# Side-chain edits in a minibinder against a Phreatobacter DUF3617 domain-containing protein

The target was a DUF3617 domain-containing protein from Phreatobacter.

Target sequence: MRRLFILLLALSPTPVAFAQTTGDTLPTRRAGQWDIRMQMEGRDGGPEIVARVCTDAETERLLMAHAMGGMGLSCRRNEVRRVGADYRIETDCDLGGMRSQSTAVASGDFQTAYTMRIEGSVAMPGRPVQKTLMVQQARWVGAACTGGMVPGDMETAGQRFNVRNLPRMSN

Starting binder: DLDDVKALWIKAAFKEGDKTTLNLIDENGKKYKLEIEGDDYKLTDITNSKTYDISDFLKKVSVFYTSPYDFGPVIVID

Folding the sequences together gives this model.
């Protein structure tokens, strides 16, 4: 009677129980320091934006929750899908009347390096729709963060802030 | 004036009613506040306490949503 059990197991909900998840999340980046270079495509005179990030698993989780609309972003769409070895991110957000729509593809192992290619459009009140392309290249530097950074720190443009203690404007 | 500003990073965003306030930082670490109310755009240079009506300058502005890994979008003045 093991033949009947094999047929039942083959038809059982167990294979359905691991059916593909929807609404995937981006991978947690390897803990430590990441150096990130950001370039605007098609504008040789556009600035290269450089950031350094110190991460661990807890601050990555906080950052992802925050980036999903915490600070006044209203997103009607904020979706992550795994596509093969890559991640596709689609957003449709409003920031103070500036509507931003984007499609991004994140590629890499997220342990030594990753690349993010972000194609978007921005509509501001009284302006034509502006199409944009940004490419980010990120490299893991090491488990120990430099410059006195601690997990959750991001430094860009000579400014440092931490995801656990985001500054608020005081009057 | 603003012709020397090339990029402004959004450090924080607050919404109160129909007004959005963005705390911005340029590539030299200089701090700004952008207030958006309807189609009115006012940029304040916090260090010098100077406020500009930049509604016409927004023809030069690109806004990028950087990534879920980063602290929000960046405003590029091109």
């Amino acid at each position: 009677m093991r033949r009947l059990f094999i047929l039942l197991l083959a038809l059982s909900p167990t294979p359905v129980a691991f059916a593909q998840t929807t609404g995937d999340t981006l991978p947690t980046r390897r803990a430590g320091q990441w150096d990130i270079r950001m370039q605007m495509e098609g504008r040789d005179g556009g600035p290269e934006i450089v950031a350094r990030v110190c991460t661990d698993a807890e601050t990555e989780r906080l950052l992802m929750a925050h980036a999903m609309g915490g600070m006044g972003l209203s997103c009607r769409r904020n979706e992550v899908r795994r596509v093969g070895a890559d991640y596709r991110i689609e957003t449709d957000c409003d920031l103070g009347g500036m509507r931003s729509q984007s499609t991004a593809v994140a590629s890499g192992d997220f342990q030594t390096a990753y690349t993010m290619r972000i194609e978007g459009s921005v509509a501001m009140p009284g302006r034509p729709v502006q199409k944009t392309l940004m490419v980010q290249q990120a490299r893991w530097v090491g488990a120990a963060c430099t410059g006195g950074m601690v997990p959750g720190d991001m430094e860009t443009a000579g400014q440092r802030f931490n995801v656990r203690n985001l500054p608020r404007m005081s009057n | 004036d603003l012709d020397d500003v090339k990029a402004l990073w959004i450090k924080a965003a607050f919404k109160e009613g129909d007004k959005t306030t963005l705390n911005l930082i340029d590539e030299n670490g200089k701090k700004y506040k952008l207030e958006i109310e309807g189609d009115d755009y006012k940029l304040t240079d916090i260090t010098n306490s100077k406020t500009y009506d930049i509604s016409d300058f927004l023809k030069k502005v690109s806004v990028f949503y950087t990534s879920p890994y980063d602290f929000g979008p960046v405003i590029v003045i091109d």

All structures and outcomes described here were predicted by computation, and none was measured experimentally.

## The binder's first strand and outlying positions

The first mutant combined A12L and K33L. Binder A12 only grazed target P167, and K33 had no stable partner. Predicted affinity following these edits turned out essentially unchanged, and the starting design remained the running best. Neither leucine made more contact than its predecessor, suggesting that the added hydrophobic surface had little to rest against.

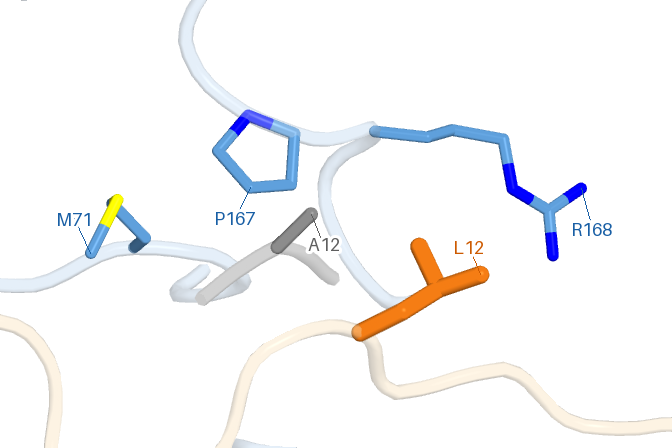
Edit A12L near target M71, P167 and R168, with the old side chain in gray, the new one in orange and target residues in blue. These views use one predicted model apiece and draw its polar contacts as dashes; the text counts only contacts that most of the models share.

The next mutant carried W9F, D26N, K60R and V76L. Binder W9 lay against target I49 and A157, D26 brushed A157, V76 brushed M40 and P47, and K60 made no lasting contact. Mutant and running best were predicted to bind about equally, so the edits were dropped. F9 packed instead on target T156 and F161, and L76 settled against M40, but binder S62 lost its hydrogen bond to target Q130. Gains and losses may have cancelled.

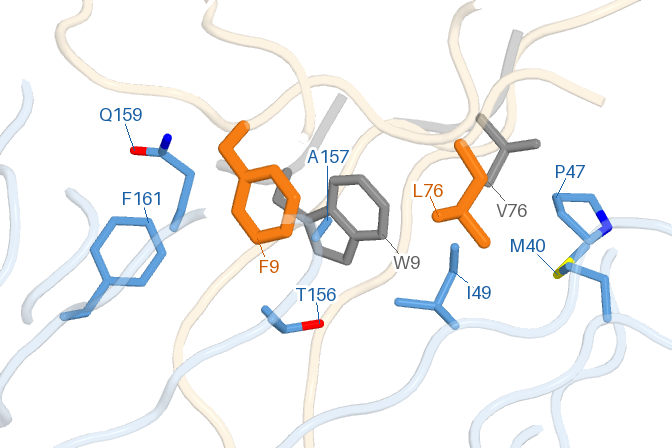
Edits W9F and V76L with target M40, P47, I49, T156, A157 and F161.

A7Y and K59D altered a strand position and a helix position, neither of which had steadily touched the target. Given these edits, the mutant was expected to surpass the running best, and it took that place. Y7 covered target M40, P47 and I49, while D59 barely reached R43. An aromatic ring spanning a nonpolar patch beyond alanine's reach was a plausible explanation, although the edits were not tested separately.

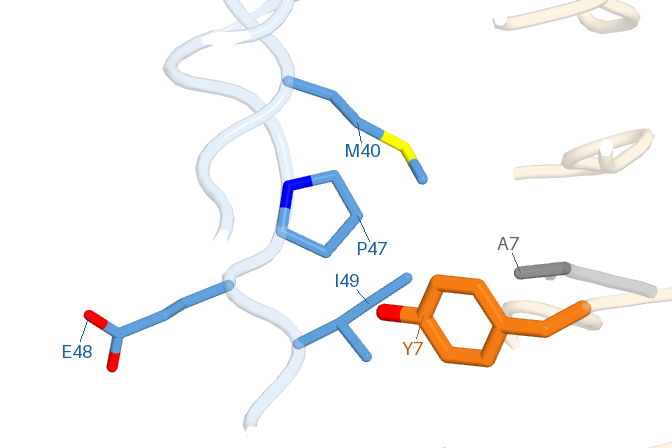
Edit A7Y with target M40, P47, E48 and I49.

W9L and S62E replaced a tryptophan then resting on target T156 and a serine hydrogen-bonded to target R43. This binder was predicted to hold the target about as well as the running best and was not kept. E62 formed a salt bridge with R43, whereas L9 only skimmed I49, T156 and A157. The charge pair may have offset the thinner packing, or neither may have mattered much.

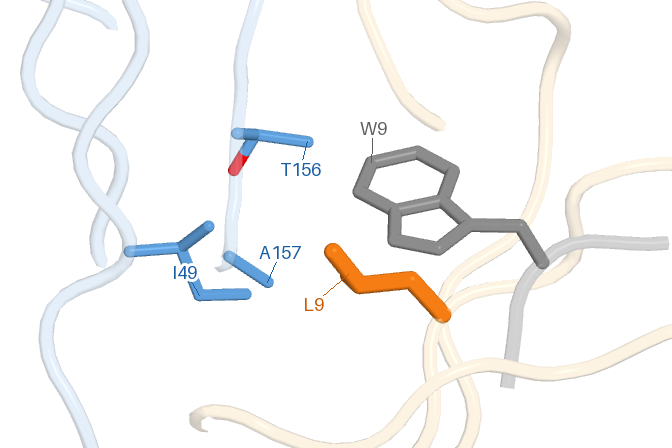
Edit W9L with target I49, T156 and A157.

## The helix, sixth strand and adjoining loop

Y41W, V63G, Y65V and Y69F came together. Binder Y41 had touched target M124 and P125, V63 had met V122 and T132, and Y65 had lain on T91 and S102. Binder Y69 sat among target L26, R29, M64, F110, Y114 and M116, hydrogen-bonding to the P27 backbone. Modelled binding after these edits was better than that of the running best, and all were carried forward.

The binder shifted on the target, bringing W41 onto target M98 and V65 onto I118, while G63 made little contact. F69 kept the tyrosine's packing partners without its hydrogen bond, so the hydroxyl appeared dispensable in this largely hydrophobic pocket. The gain could not be assigned to any one edit.

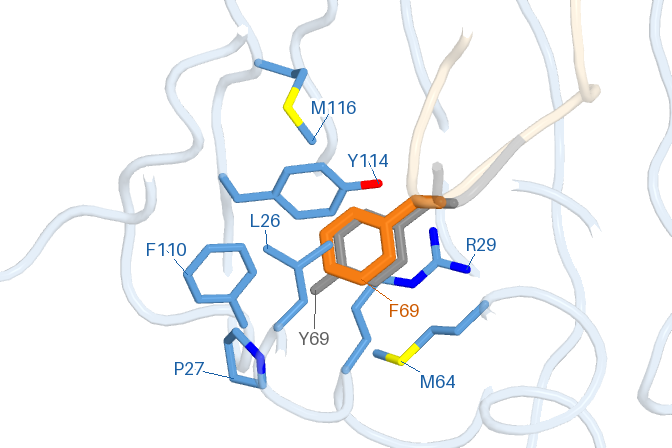
Edit Y69F among target L26, P27, R29, M64, F110, Y114 and M116.

L58F changed a helix residue that packed on target R127. In this mutant, the computed association was stronger than in the running best, which it replaced. F58 retained R127 and extended to target M124 and P125. The broad ring probably suited this loop, where methionine, proline and the arginine's aliphatic stem all offered packing surface.

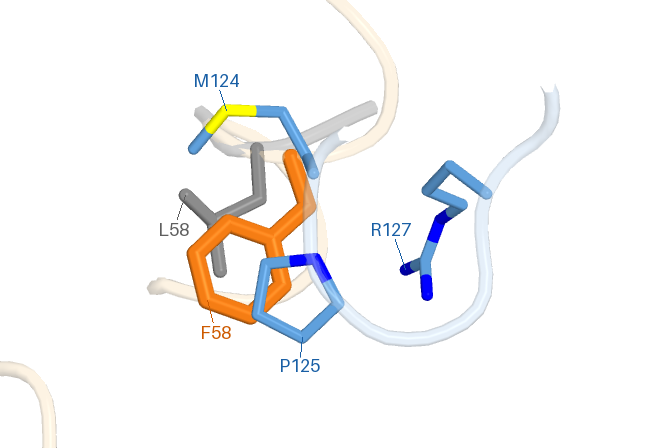
Edit L58F with target M124, P125 and R127.

D70L replaced a loop aspartate that formed a salt bridge with target R29 and touched V53. Predicted affinity turned out much the same, and D70 was retained. The leucine packed on target Q136 instead, suggesting that the salt bridge was replaceable, though nothing was gained by replacing it.

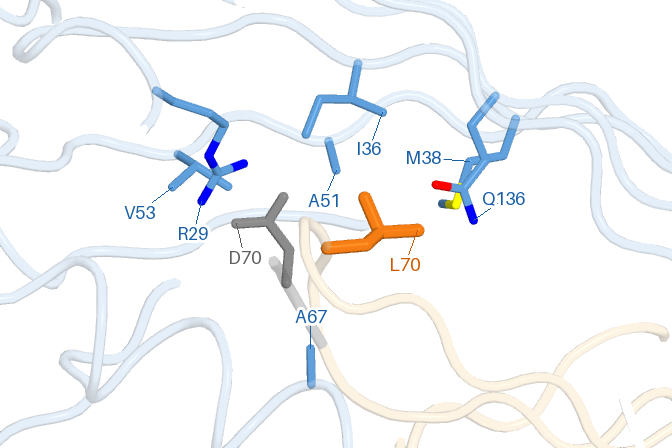
Edit D70L with target R29, V53 and Q136 among the surrounding residues.

## The methionine-rich face of the target

Y7E exchanged the tyrosine lying over target M40, P47 and I49 for glutamate. Against the running best, this mutant was predicted to bind far more weakly, and it was discarded. E7 still reached M40 and P47 but lost I49. In this background, a charged carboxylate was probably a poor substitute for a ring on nonpolar surface.

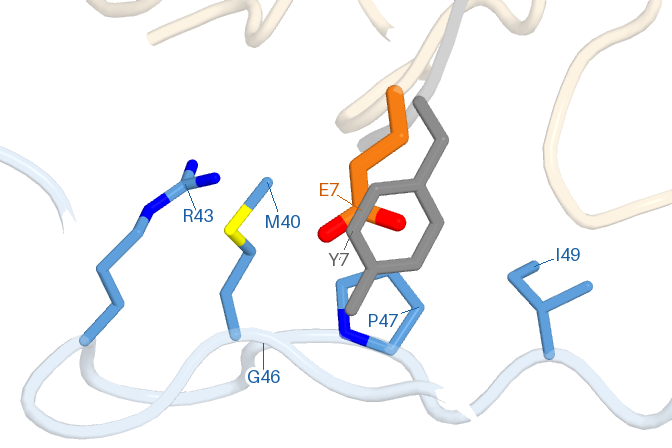
Edit Y7E with target M40, R43, P47 and I49.

Another mutant joined Y7R, D59R, S62E and F69Y. Binder Y7 covered the same patch, D59 by then paired with target R127, S62 grazed target residues 130 to 132, and F69 filled its pocket. The mutant was expected to fall far short of the running best and was set aside. No reliable bound arrangement emerged, so its contacts could not be read. Since E62 and Y69 had been tolerated earlier, suspicion fell on the arginines, which removed a ring and put a positive charge where an acid had faced R127.

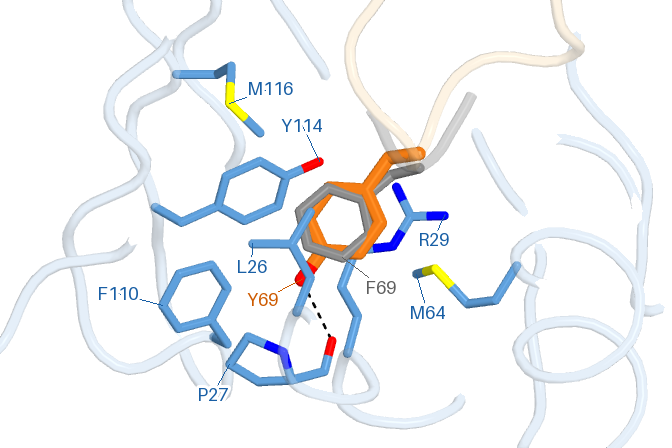
Edit F69Y with target L26, R29, M64, F110, Y114 and M116.

V65I and T66V altered a valine packed on target I118 and a threonine hydrogen-bonded to target T91. The binder bearing them was predicted to grip the target better, and it became the running best. I65 reached target M40, T132 and M134 as well as I118. V66 packed on target L73 and C93, while its backbone hydrogen-bonded to T91. Both edits added hydrophobic contact with branched side chains, and either or both could have supplied the gain.

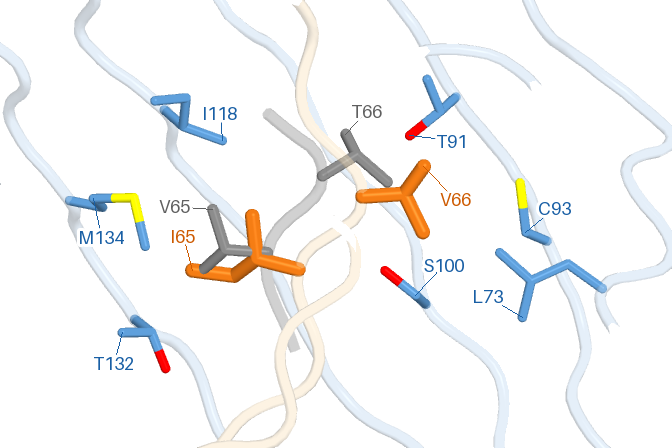
Edits V65I and T66V with target L73, T91, C93, I118, T132 and M134.

## The interface rim and central loop

K11I and D39T changed a lysine resting on target F161 and an aspartate with no steady partner. Computed binding was on par with that of the running best, and neither edit was adopted. I11 kept F161 and made a backbone hydrogen bond to target H66, while T39 touched G96. Contacts lost elsewhere, including that of binder Y7 with target M38, may have balanced these additions.

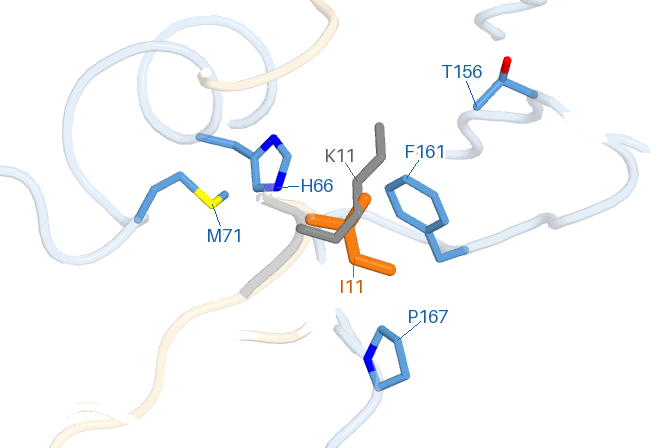
Edit K11I with target H66, M71, T156, F161 and P167.

S67N and P73L altered loop residues that packed on target I118 and L73, respectively. In this mutant, the modelled interaction was much weaker than in the running best, so it was rejected. N67 added a hydrogen bond to target Q136 and the new leucine met target M71, but binder V61 lost its backbone hydrogen bond to Q130 and V66 left C93. A bulkier residue at 67, or the loss of proline's rigidity, may have disturbed the loop.

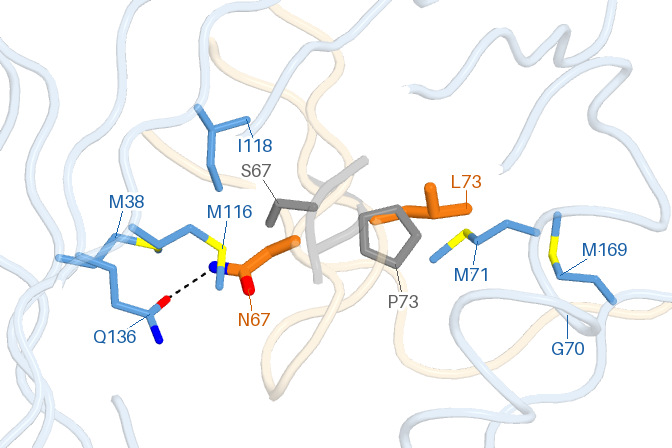
Edits S67N and P73L with target M71, M116, I118 and Q136.

F14S, F64A, F69R and F71L each removed a phenylalanine. Binder F14 had no stable contact, F64 lay among target L73, L95, M98, S100 and V122, F69 occupied its pocket, and F71 covered target I36, M38, I49, A51 and Q136. Predicted affinity turned out lower, and the running best stood.

S14 barely met target M169, while A64 packed only on V122 and L71 only on M38. R69 gained a salt bridge to target E60, but sat near the like-charged R29 and lost M64, F110, Y114 and M116. Reduced hydrophobic packing was the likely cost, though its division among the edits was unknown.

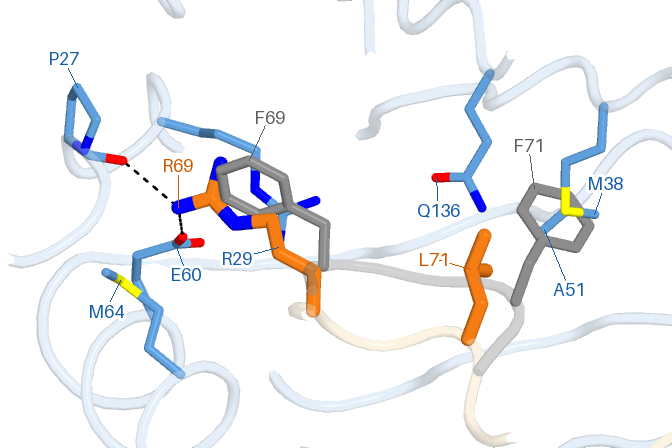
Edits F69R and F71L with target R29, M38, A51, E60, M64 and Q136.

## The terminal region and sixth strand of the binder

Y7E was then paired with F14T. Binder Y7 now lay on target M38, M40 and I49, and F14 still lacked a partner. This mutant and the running best were predicted to bind similarly, and the edits were not kept. E7 touched target M40 and P47, and T14 reached P167. The contacts did not clearly explain why Y7E had been so costly before. T14 may have compensated, or I65 and V66 may have lessened reliance on the tyrosine.

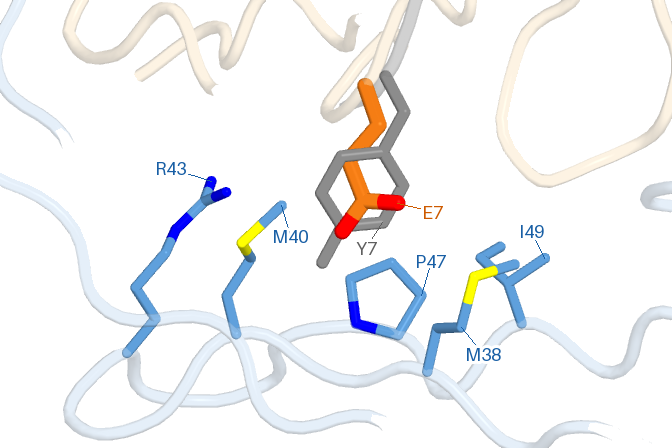
Edit Y7E with target M38, M40, R43, P47 and I49.

I65S and V74A shortened an isoleucine packed among target M40, I118, T132 and M134, and a valine that just reached M134. The mutant was expected to bind far less well than the running best and was abandoned. S65 barely met I118 and M134, A74 had no steady contact, and the binder moved on the target. Loss of the hydrophobic side chain at 65 was the likelier cause, although V74 might have supported the binder's own fold.

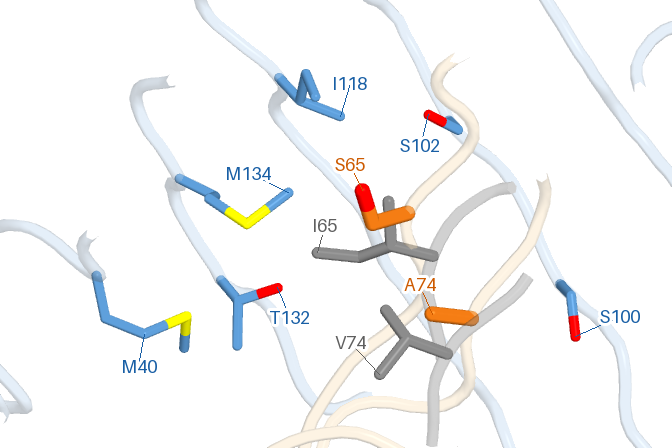
Edits I65S and V74A with target M40, I118, T132 and M134.

K6M and N28Q changed a lysine with no lasting contact and an asparagine that grazed target A157. This binder was predicted to hold the target less well than the running best and was not retained. M6 packed on target P47, while Q28 still only grazed A157. These local contacts did not explain the decline, although binder V61 lost its backbone hydrogen bond to target Q130.

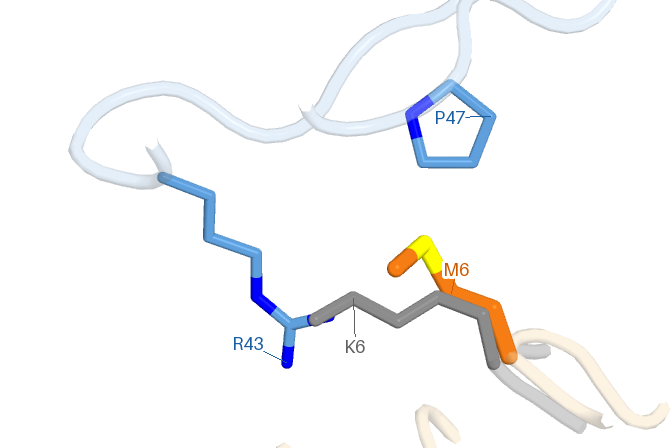
Edit K6M with target R43 and P47.

## The interface as a whole

The best design overall arose from the V65I and T66V mutant and was predicted to bind far better than the start, with a confidently modelled interface. It differed from the start by A7Y, Y41W, L58F, K59D, V63G, Y65I, T66V and Y69F.

Final binder: DLDDVKYLWIKAAFKEGDKTTLNLIDENGKKYKLEIEGDDWKLTDITNSKTYDISDFFDKVSGFIVSPFDFGPVIVID

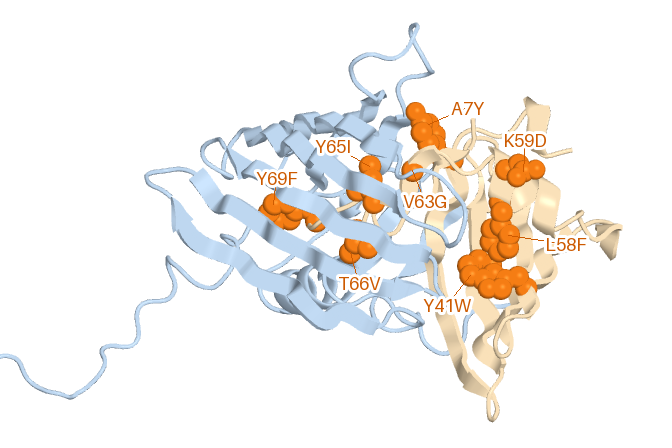
The final complex, with the target in pale blue, the binder in pale orange and side chains that differ from the start as orange spheres.

The predictions favored hydrophobic coverage of this methionine-rich target, centred on binder positions 64 to 71. They favored phenylalanine at 64 against target L95, M98 and V122, at 69 in the pocket lined by L26, M64, F110, Y114 and M116, and at 71 over I36, M38 and I49, although these rings were only ever removed together. Branched nonpolar residues suited 65, facing target I118 and M134, and 66, facing L73 and C93.

Around that core, the predictions preferred phenylalanine to leucine at binder position 58, beside target M124 and R127. The favored design also had tyrosine at 7, whose importance depended on context, tryptophan at 41 over target M98, and aspartate at 59 opposite R127. Extra rim contacts and the salt bridge at 70 made little predicted difference. The changes to avoid, mostly judged in combination, were small residues at 64 or 65, arginine at 7, 59 or 69, and replacing S67 and P73 together.